Designing a minibinder for a bacterial C-methyltransferase domain-containing protein

A tyrosine on a tyrosine-rich helix, touched by both a loop and a helix of the starting binder, marks this site on a bacterial C-methyltransferase domain-containing protein. All structures and outcomes here are computed predictions that no measurement has verified.

Target sequence: MANVSRLMYSRFQETLHYYHYTKDLLTAYLIKLYQQGEKTINIYGTGQLAEITYYAGIGTPLKLNAIISDDPSKEKFLGQQTISIENFLSQYSNYHNLSNQKIIILSTNNPERLTKEINKYKNISKNIKIINIESVLKTIT

Starting binder, 66 residues: SRPLTDEERRELRARIAALRRKRDRIERSPAYKAAERRGPGRPSKAGHALFLTRQQIRDAQAELNQ

Computed backbone of the complex, before any changes:
Amino acid sequence: MANVSRLMYSRFQETLHYYHYTKDLLTAYLIKLYQQGEKTINIYGTGQLAEITYYAGIGTPLKLNAIISDDPSKEKFLGQQTISIENFLSQYSNYHNLSNQKIIILSTNNPERLTKEINKYKNISKNIKIINIESVLKTIT
Amino acid sequence: SRPLTDEERRELRARIAALRRKRDRIERSPAYKAAERRGPGRPSKAGHALFLTRQQIRDAQAELNQ
């Protein structure tokens, strides 16, 4: 009984420690992205890494535009309305003055489904940059 | 958004299984055990990889269960 309570406490402390560590790493990365000239980001996903990425972005001058979710149970995330991949992409594809706009998507999930959907929108796909947050974290740690 | 197809569900289960194997490998690793002995005050590469792997399992399981 004491060993179970100690294990649960230790894992909780480890989780909290790495949550803040991950957030700080991503904040520094996003500041560099802003310094490189980017102004606006979007987040793909609604899991815990998406939450960490959201709060990292709040600590920067970047504007968070959309939270993109494939999960029908996640119509809201962190008090904000989510948008489906399809609806997000179509808003840029359907309007001529938006179709040349550079789009930054921070992917916090496996981007396989996101990539498949992007490929359906050839007129804007070249303007979309996907940044895989897991890959970023591997590189800077 | 739409329900996952049977093929997508199979792929997700395979991904979860692979992530669980990765979690177990990290937990057994000498690098993680050494970091655990030092305590929580300093982040380690192994500890961070374990944290991220656990989050990926949680998120993938939630997706499968929707």

That tyrosine is the target's Y18. It meets binder P43 and S44, in the loop before helix 3, and H48 and F51 within that helix. Helix 3 continues past target L137, E134 and Q48. Each candidate is made from the parent, meaning the best design so far, and compared with it.

What does E63D, shortening an acid in binder helix 3, do? It is predicted to be neutral. E63 has no stable partner, whereas D63 hydrogen bonds to target N109. Such a bond may only replace one with water. The parent stays.

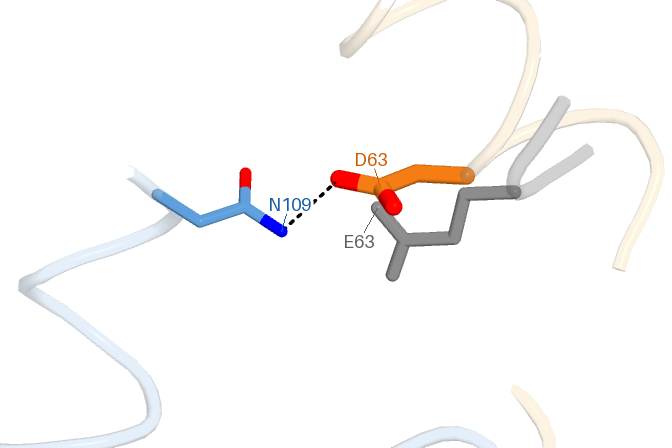
E63D beside target N109, with the old side chain gray, the new one orange and target residues blue. Dashes in these pictures mark polar contacts in a single prediction; only those that persist from model to model count as bonds in the text.

How do G47A and Q56M, both in helix 3, fare together? They are expected to help, and both are carried forward. Binder A47 rests against target Y18, which glycine only brushes. M56 still lies against target E134 but gives up glutamine's hydrogen bond, and binder P43 and S44 lose some contact around Y18. Added nonpolar contact or a steadier helix could explain the gain, but neither edit can be credited alone.

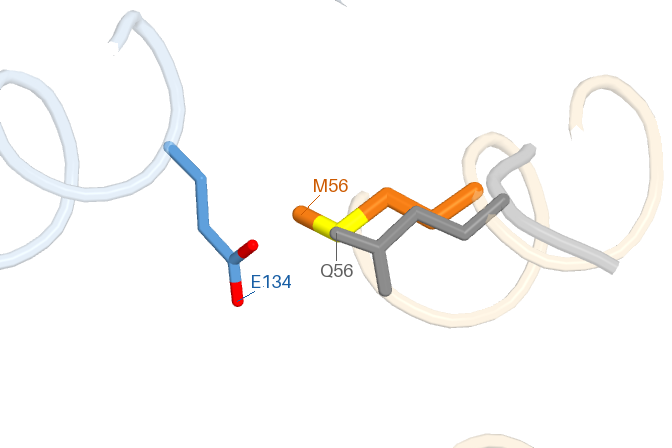
Q56M beside target E134.

What follows from reversing a charge in helix 2 with E36R? Predicted affinity increases, making this the parent. Glutamate has no lasting contact, while arginine grazes target Y9, S10 and E14. Binder Y32 also settles against E14, and P40 against Y9. A positive charge near the acidic E14 plausibly lets this region approach more easily than a negative one does.

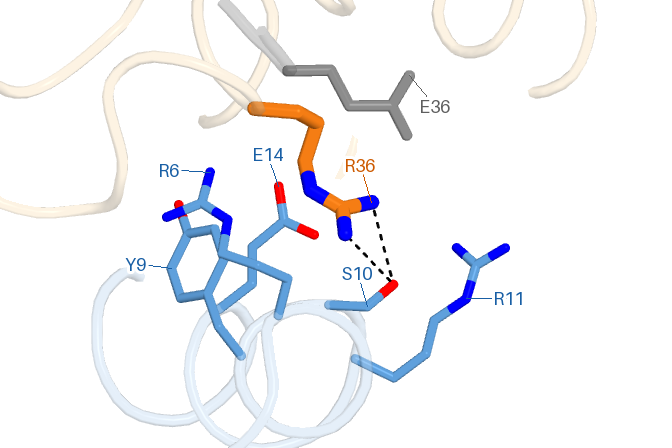
E36R with target R6, Y9, S10, R11 and E14.

What about R36E in helix 2 with G39L in the following loop? The modelled interaction gets much weaker, so the parent stays. Both positions lose their light contacts around target Y9, binder Y32 leaves target E14, and binder P40 leaves Y9. This fits the charge argument, although leucine could also disturb a loop shape that glycine allows.

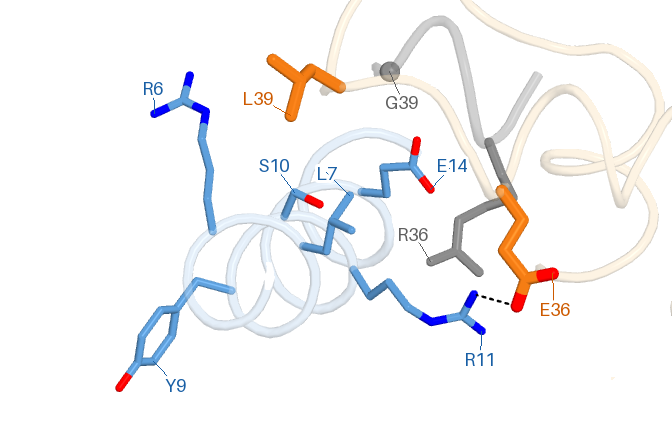
R36E and G39L with target R6, L7, Y9, S10, R11 and E14.

How does E27L in helix 1 combine with A47G and Q55I in helix 3? The set is predicted to strengthen binding, and all three edits enter the parent. L27 gives up a salt bridge to target R11, binder G47 only skims target Y18, and I55 lies against target Q48 as glutamine does. Elsewhere, binder P40 moves from target Y9 to L7 and S10, and the backbone of binder G41 bonds to target E14 as Y32 lets go. The new loop contacts may outweigh the losses, but the responsible edit is unknown.

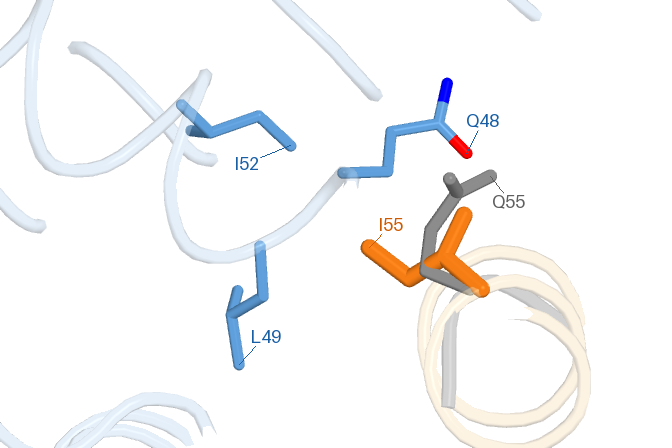
Q55I with target Q48, L49 and I52.

What happens with L52Y in helix 3? It is expected to hurt and is not kept. Leucine touches target T22 and L137, while tyrosine keeps L137, loses T22 and hydrogen bonds to target T141. A compact aliphatic fit seems to be worth more here than an added polar bond.

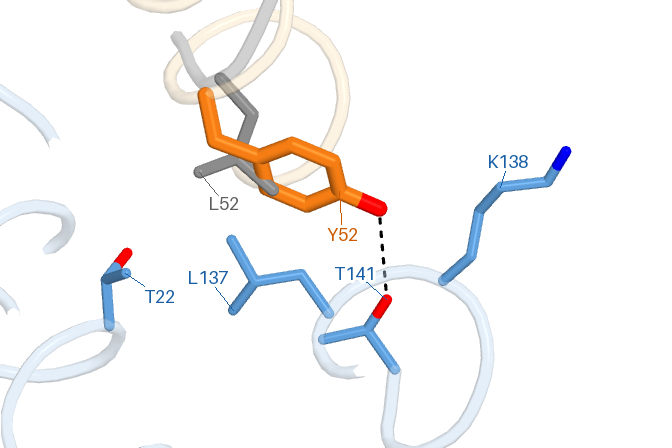
L52Y with target T22, L137, K138 and T141.

What comes of three aromatics, R2W near the N terminus, E8Y in helix 1 and G41Y in the loop before helix 3? Predicted affinity decreases, and the parent stands. Binder R2 contacts target R113 and forms a salt bridge with E117, whereas W2 lies on target D70 and P72. Y8 still touches R113. Y41 rests on target Q13 and E14 but loses glycine's backbone bond to E14. The rings probably fail to repay the lost polar links.

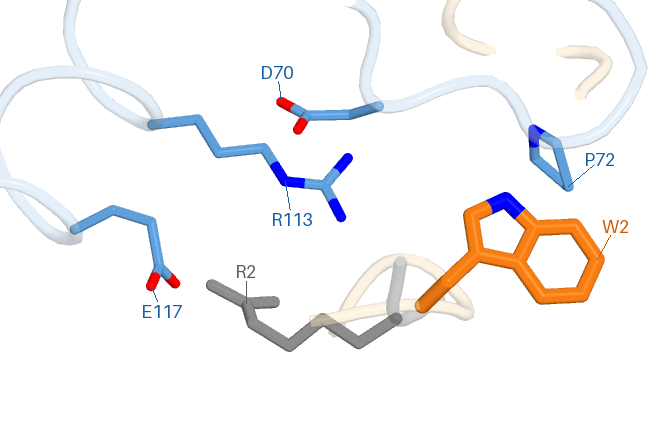
R2W with target D70, P72, R113 and E117.

How does the binder respond to P40G in the loop and F51M in helix 3? The pair is predicted to be deleterious and is dropped. Binder F51 nestles among target T15, Y18, Y19 and I52, of which methionine keeps only Y18. G40 merely brushes target S10 and R11, giving up proline's fit against L7 and S10, and binder G41 loses its bond to target E14. Either the missing aromatic ring or a looser loop could account for the result.

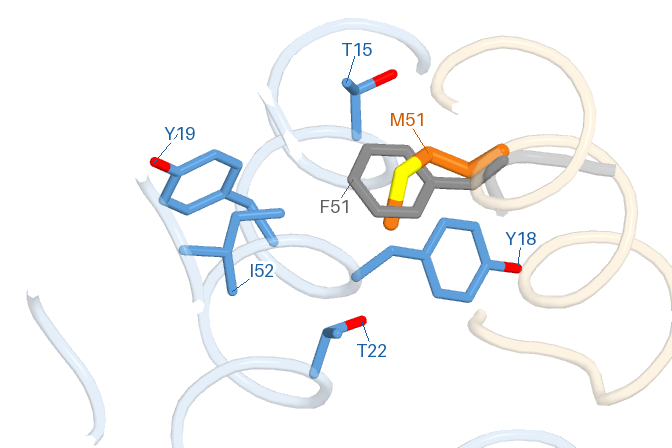
F51M with target T15, Y18, Y19, T22 and I52.

What if the loop takes P43F and helix 3 takes I55Q? This candidate is predicted to weaken binding, leaving the parent unchanged. Proline lies on target H17 and Y18, phenylalanine on Y18 and Y21, and binder P40 slips off target L7. Q55 keeps target Q48 and adds L49. Proline's rigidity may matter to the loop, but the two edits are not separated.

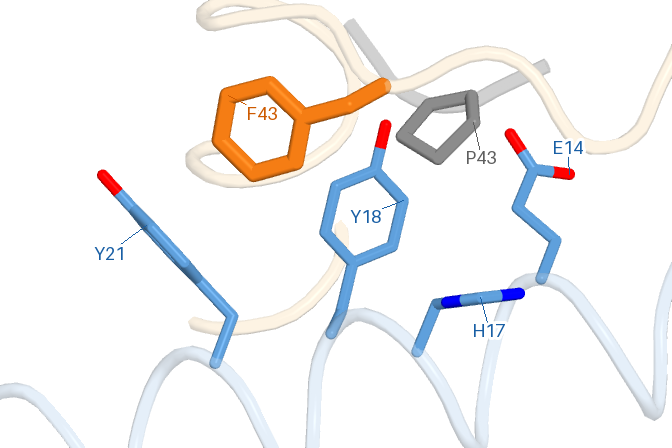
P43F with target E14, H17, Y18 and Y21.

What is the effect of G47N in helix 3 with Q66V at the C terminus? The modelled interaction gets weaker, and neither edit is kept. N47 makes fuller contact with target Y18 than glycine, and V66 touches target D71 as glutamine does. Binder G41 again loses its bond to target E14, so the larger residue at 47 may displace the nearby loop.

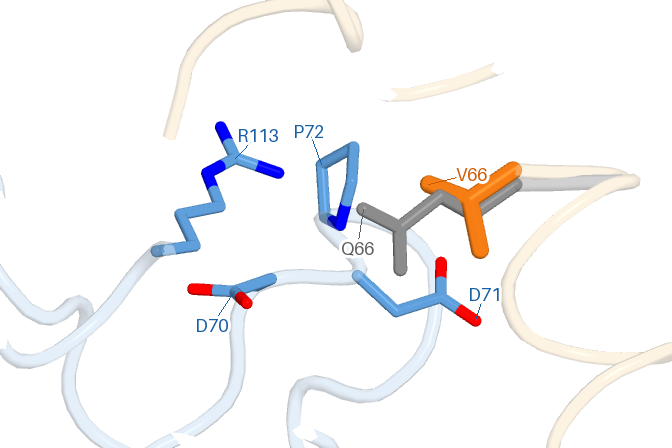
Q66V with target D70, D71, P72 and R113.

How do E8R in helix 1 and R36M in helix 2 work out? Predicted affinity decreases sharply, so the parent remains. Binder E8 lies against target R113, but R8 has no stable partner, and binder R2 loses its bonds to target R113 and E117. Repulsion between arginines is a plausible cause. M36 also lacks a partner, so it may share the blame. A new salt bridge from binder E7 to target K116 does not compensate.

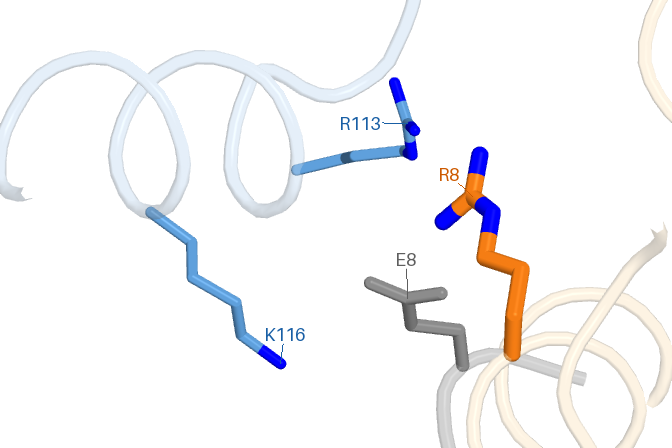
E8R with target R113 and K116.

What do R42V in the loop and D59S in helix 3 change? Together they are predicted to be neutral and are not adopted. Either residue at 42 only grazes target E14 and Y18. Binder D59 sits against target G47 and Q48 and bonds to the backbone of Q48 and L49, while serine bonds to target N109 instead. One polar attachment may be substituting for another.

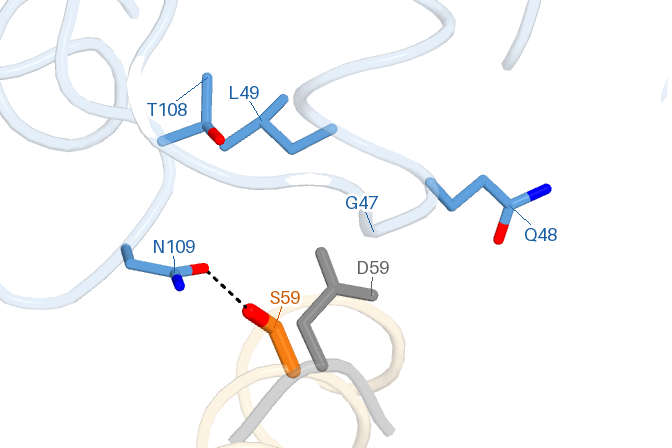
D59S with target G47, Q48, L49, T108 and N109.

Where do R15H in helix 1 and E63M in helix 3 lead? They are predicted to weaken binding greatly and are discarded. In the parent, R15 forms a salt bridge with target E134, and E63 now touches target N109. The candidate cannot be placed reliably on the target, so there are no new contacts to explain the drop.

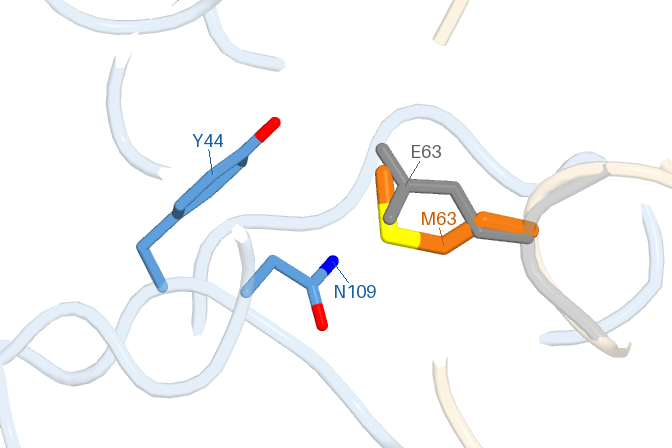
E63M, laid onto the parent's pose, with target Y44 and N109.

What does R15N in helix 1 do alone? Predicted affinity hardly changes, and the parent stays. Asparagine loses the salt bridge to target E134 and just reaches N110, while binder P3 gains a backbone hydrogen bond to target R113. The bridge appears dispensable, so its loss alone is unlikely to explain the previous candidate.

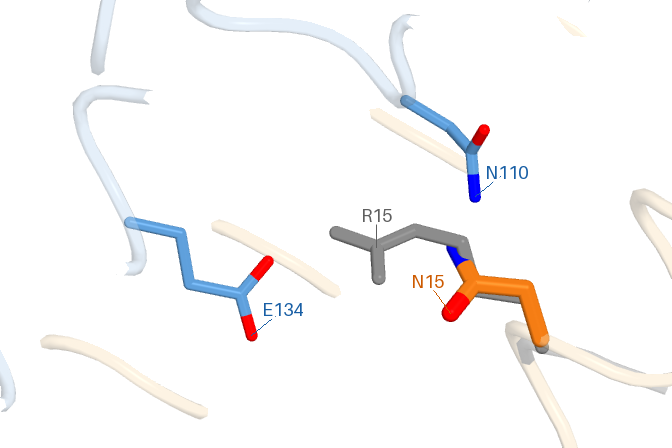
R15N with target N110 and E134.

How does a larger ring, H48W in helix 3, fare? It is predicted to be neutral, so histidine stays. Both rings contact target Y18, Y21 and T141 and hydrogen bond to T22. Tryptophan also reaches target L25, but binder F51 loses target I52, and the two changes may cancel.

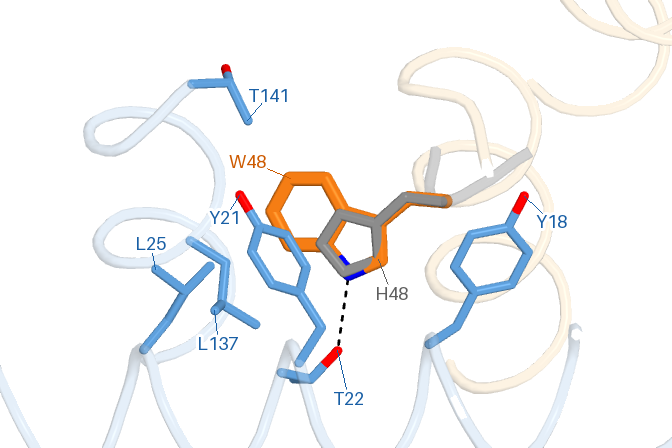
H48W with target Y18, Y21, T22, L25, L137 and T141.

What results from R15L in helix 1 with R42V and S44D in the loop? The combination is expected to hurt badly and is set aside. In the parent, R15 pairs with target E134, R42 skims target E14 and Y18, and the S44 backbone bonds to Y18. The candidate's placement is too uncertain to read contacts from. R42V and loss of the bridge each occur in neutral candidates, which casts suspicion on S44D or the leucine itself without settling the matter.

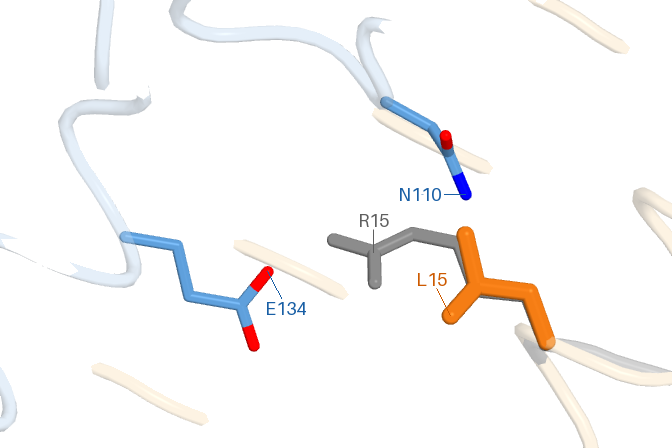
R15L, superimposed on the parent's pose, with target N110 and E134.

What about E8M in helix 1 with S44G in the loop? The pair is predicted to be deleterious and is not carried forward. M8 still touches target R113, and G44 keeps the backbone bond to target Y18. The losses lie nearby, as binder L4 leaves R113 and G41 loses its bond to target E14. A more flexible loop or the missing negative charge near R113 could be responsible.

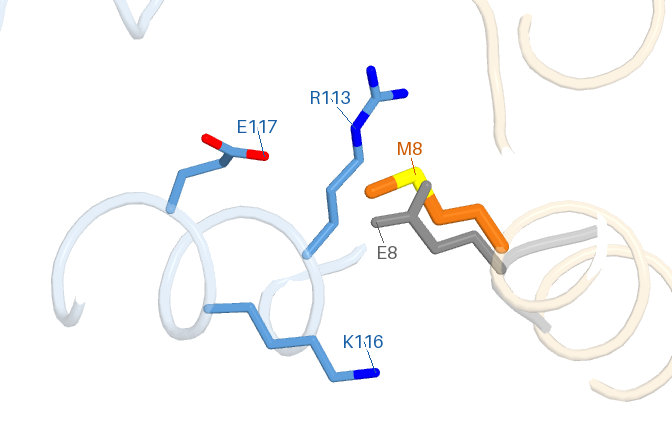
E8M with target R113, K116 and E117.

The best design overall is the parent formed by E27L, A47G and Q55I. It differs from the start by E27L, E36R, Q55I and Q56M, since position 47 is back to glycine. Its predicted binding is far stronger than the starting binder's, and its interface is modelled with confidence.

Final sequence: SRPLTDEERRELRARIAALRRKRDRILRSPAYKAARRRGPGRPSKAGHALFLTRIMIRDAQAELNQ

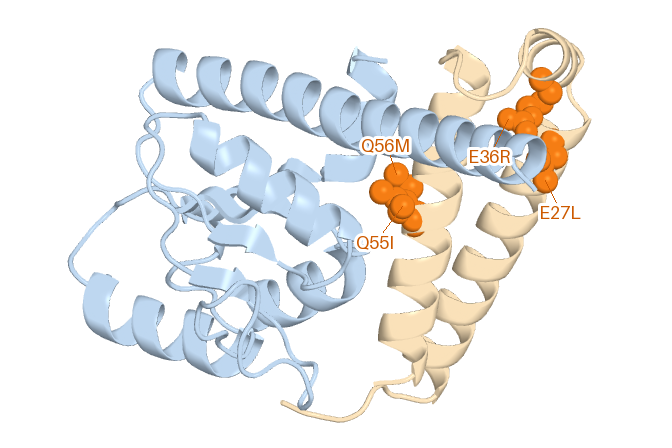
The final complex, with the target pale blue, the binder pale orange and side chains that differ from the start as orange spheres.

The predictions favor a binder that surrounds target Y18 and its neighbors. In binder helix 3, that means an aromatic F51, a compact aliphatic L52, and a hydrogen-bonding ring at 48, either histidine or tryptophan. Binder I55 and M56 offer nonpolar surface to target Q48 and E134, though neither is tested alone, and D59 supplies a polar attachment for which serine may substitute.

The preceding binder loop does best in the predictions with P40, G41, P43 and S44 intact. Several candidates with weaker predicted binding lose the backbone bond from G41 to target E14, although all carry multiple edits. Arginine is favored over glutamate at binder position 36, and binder R2 and E8 appear to suit target E117 and R113. The predictions argue against tyrosine at 52 and, less directly, against a positive charge at 8, giving up the ring at 51, or making the loop bulkier or looser.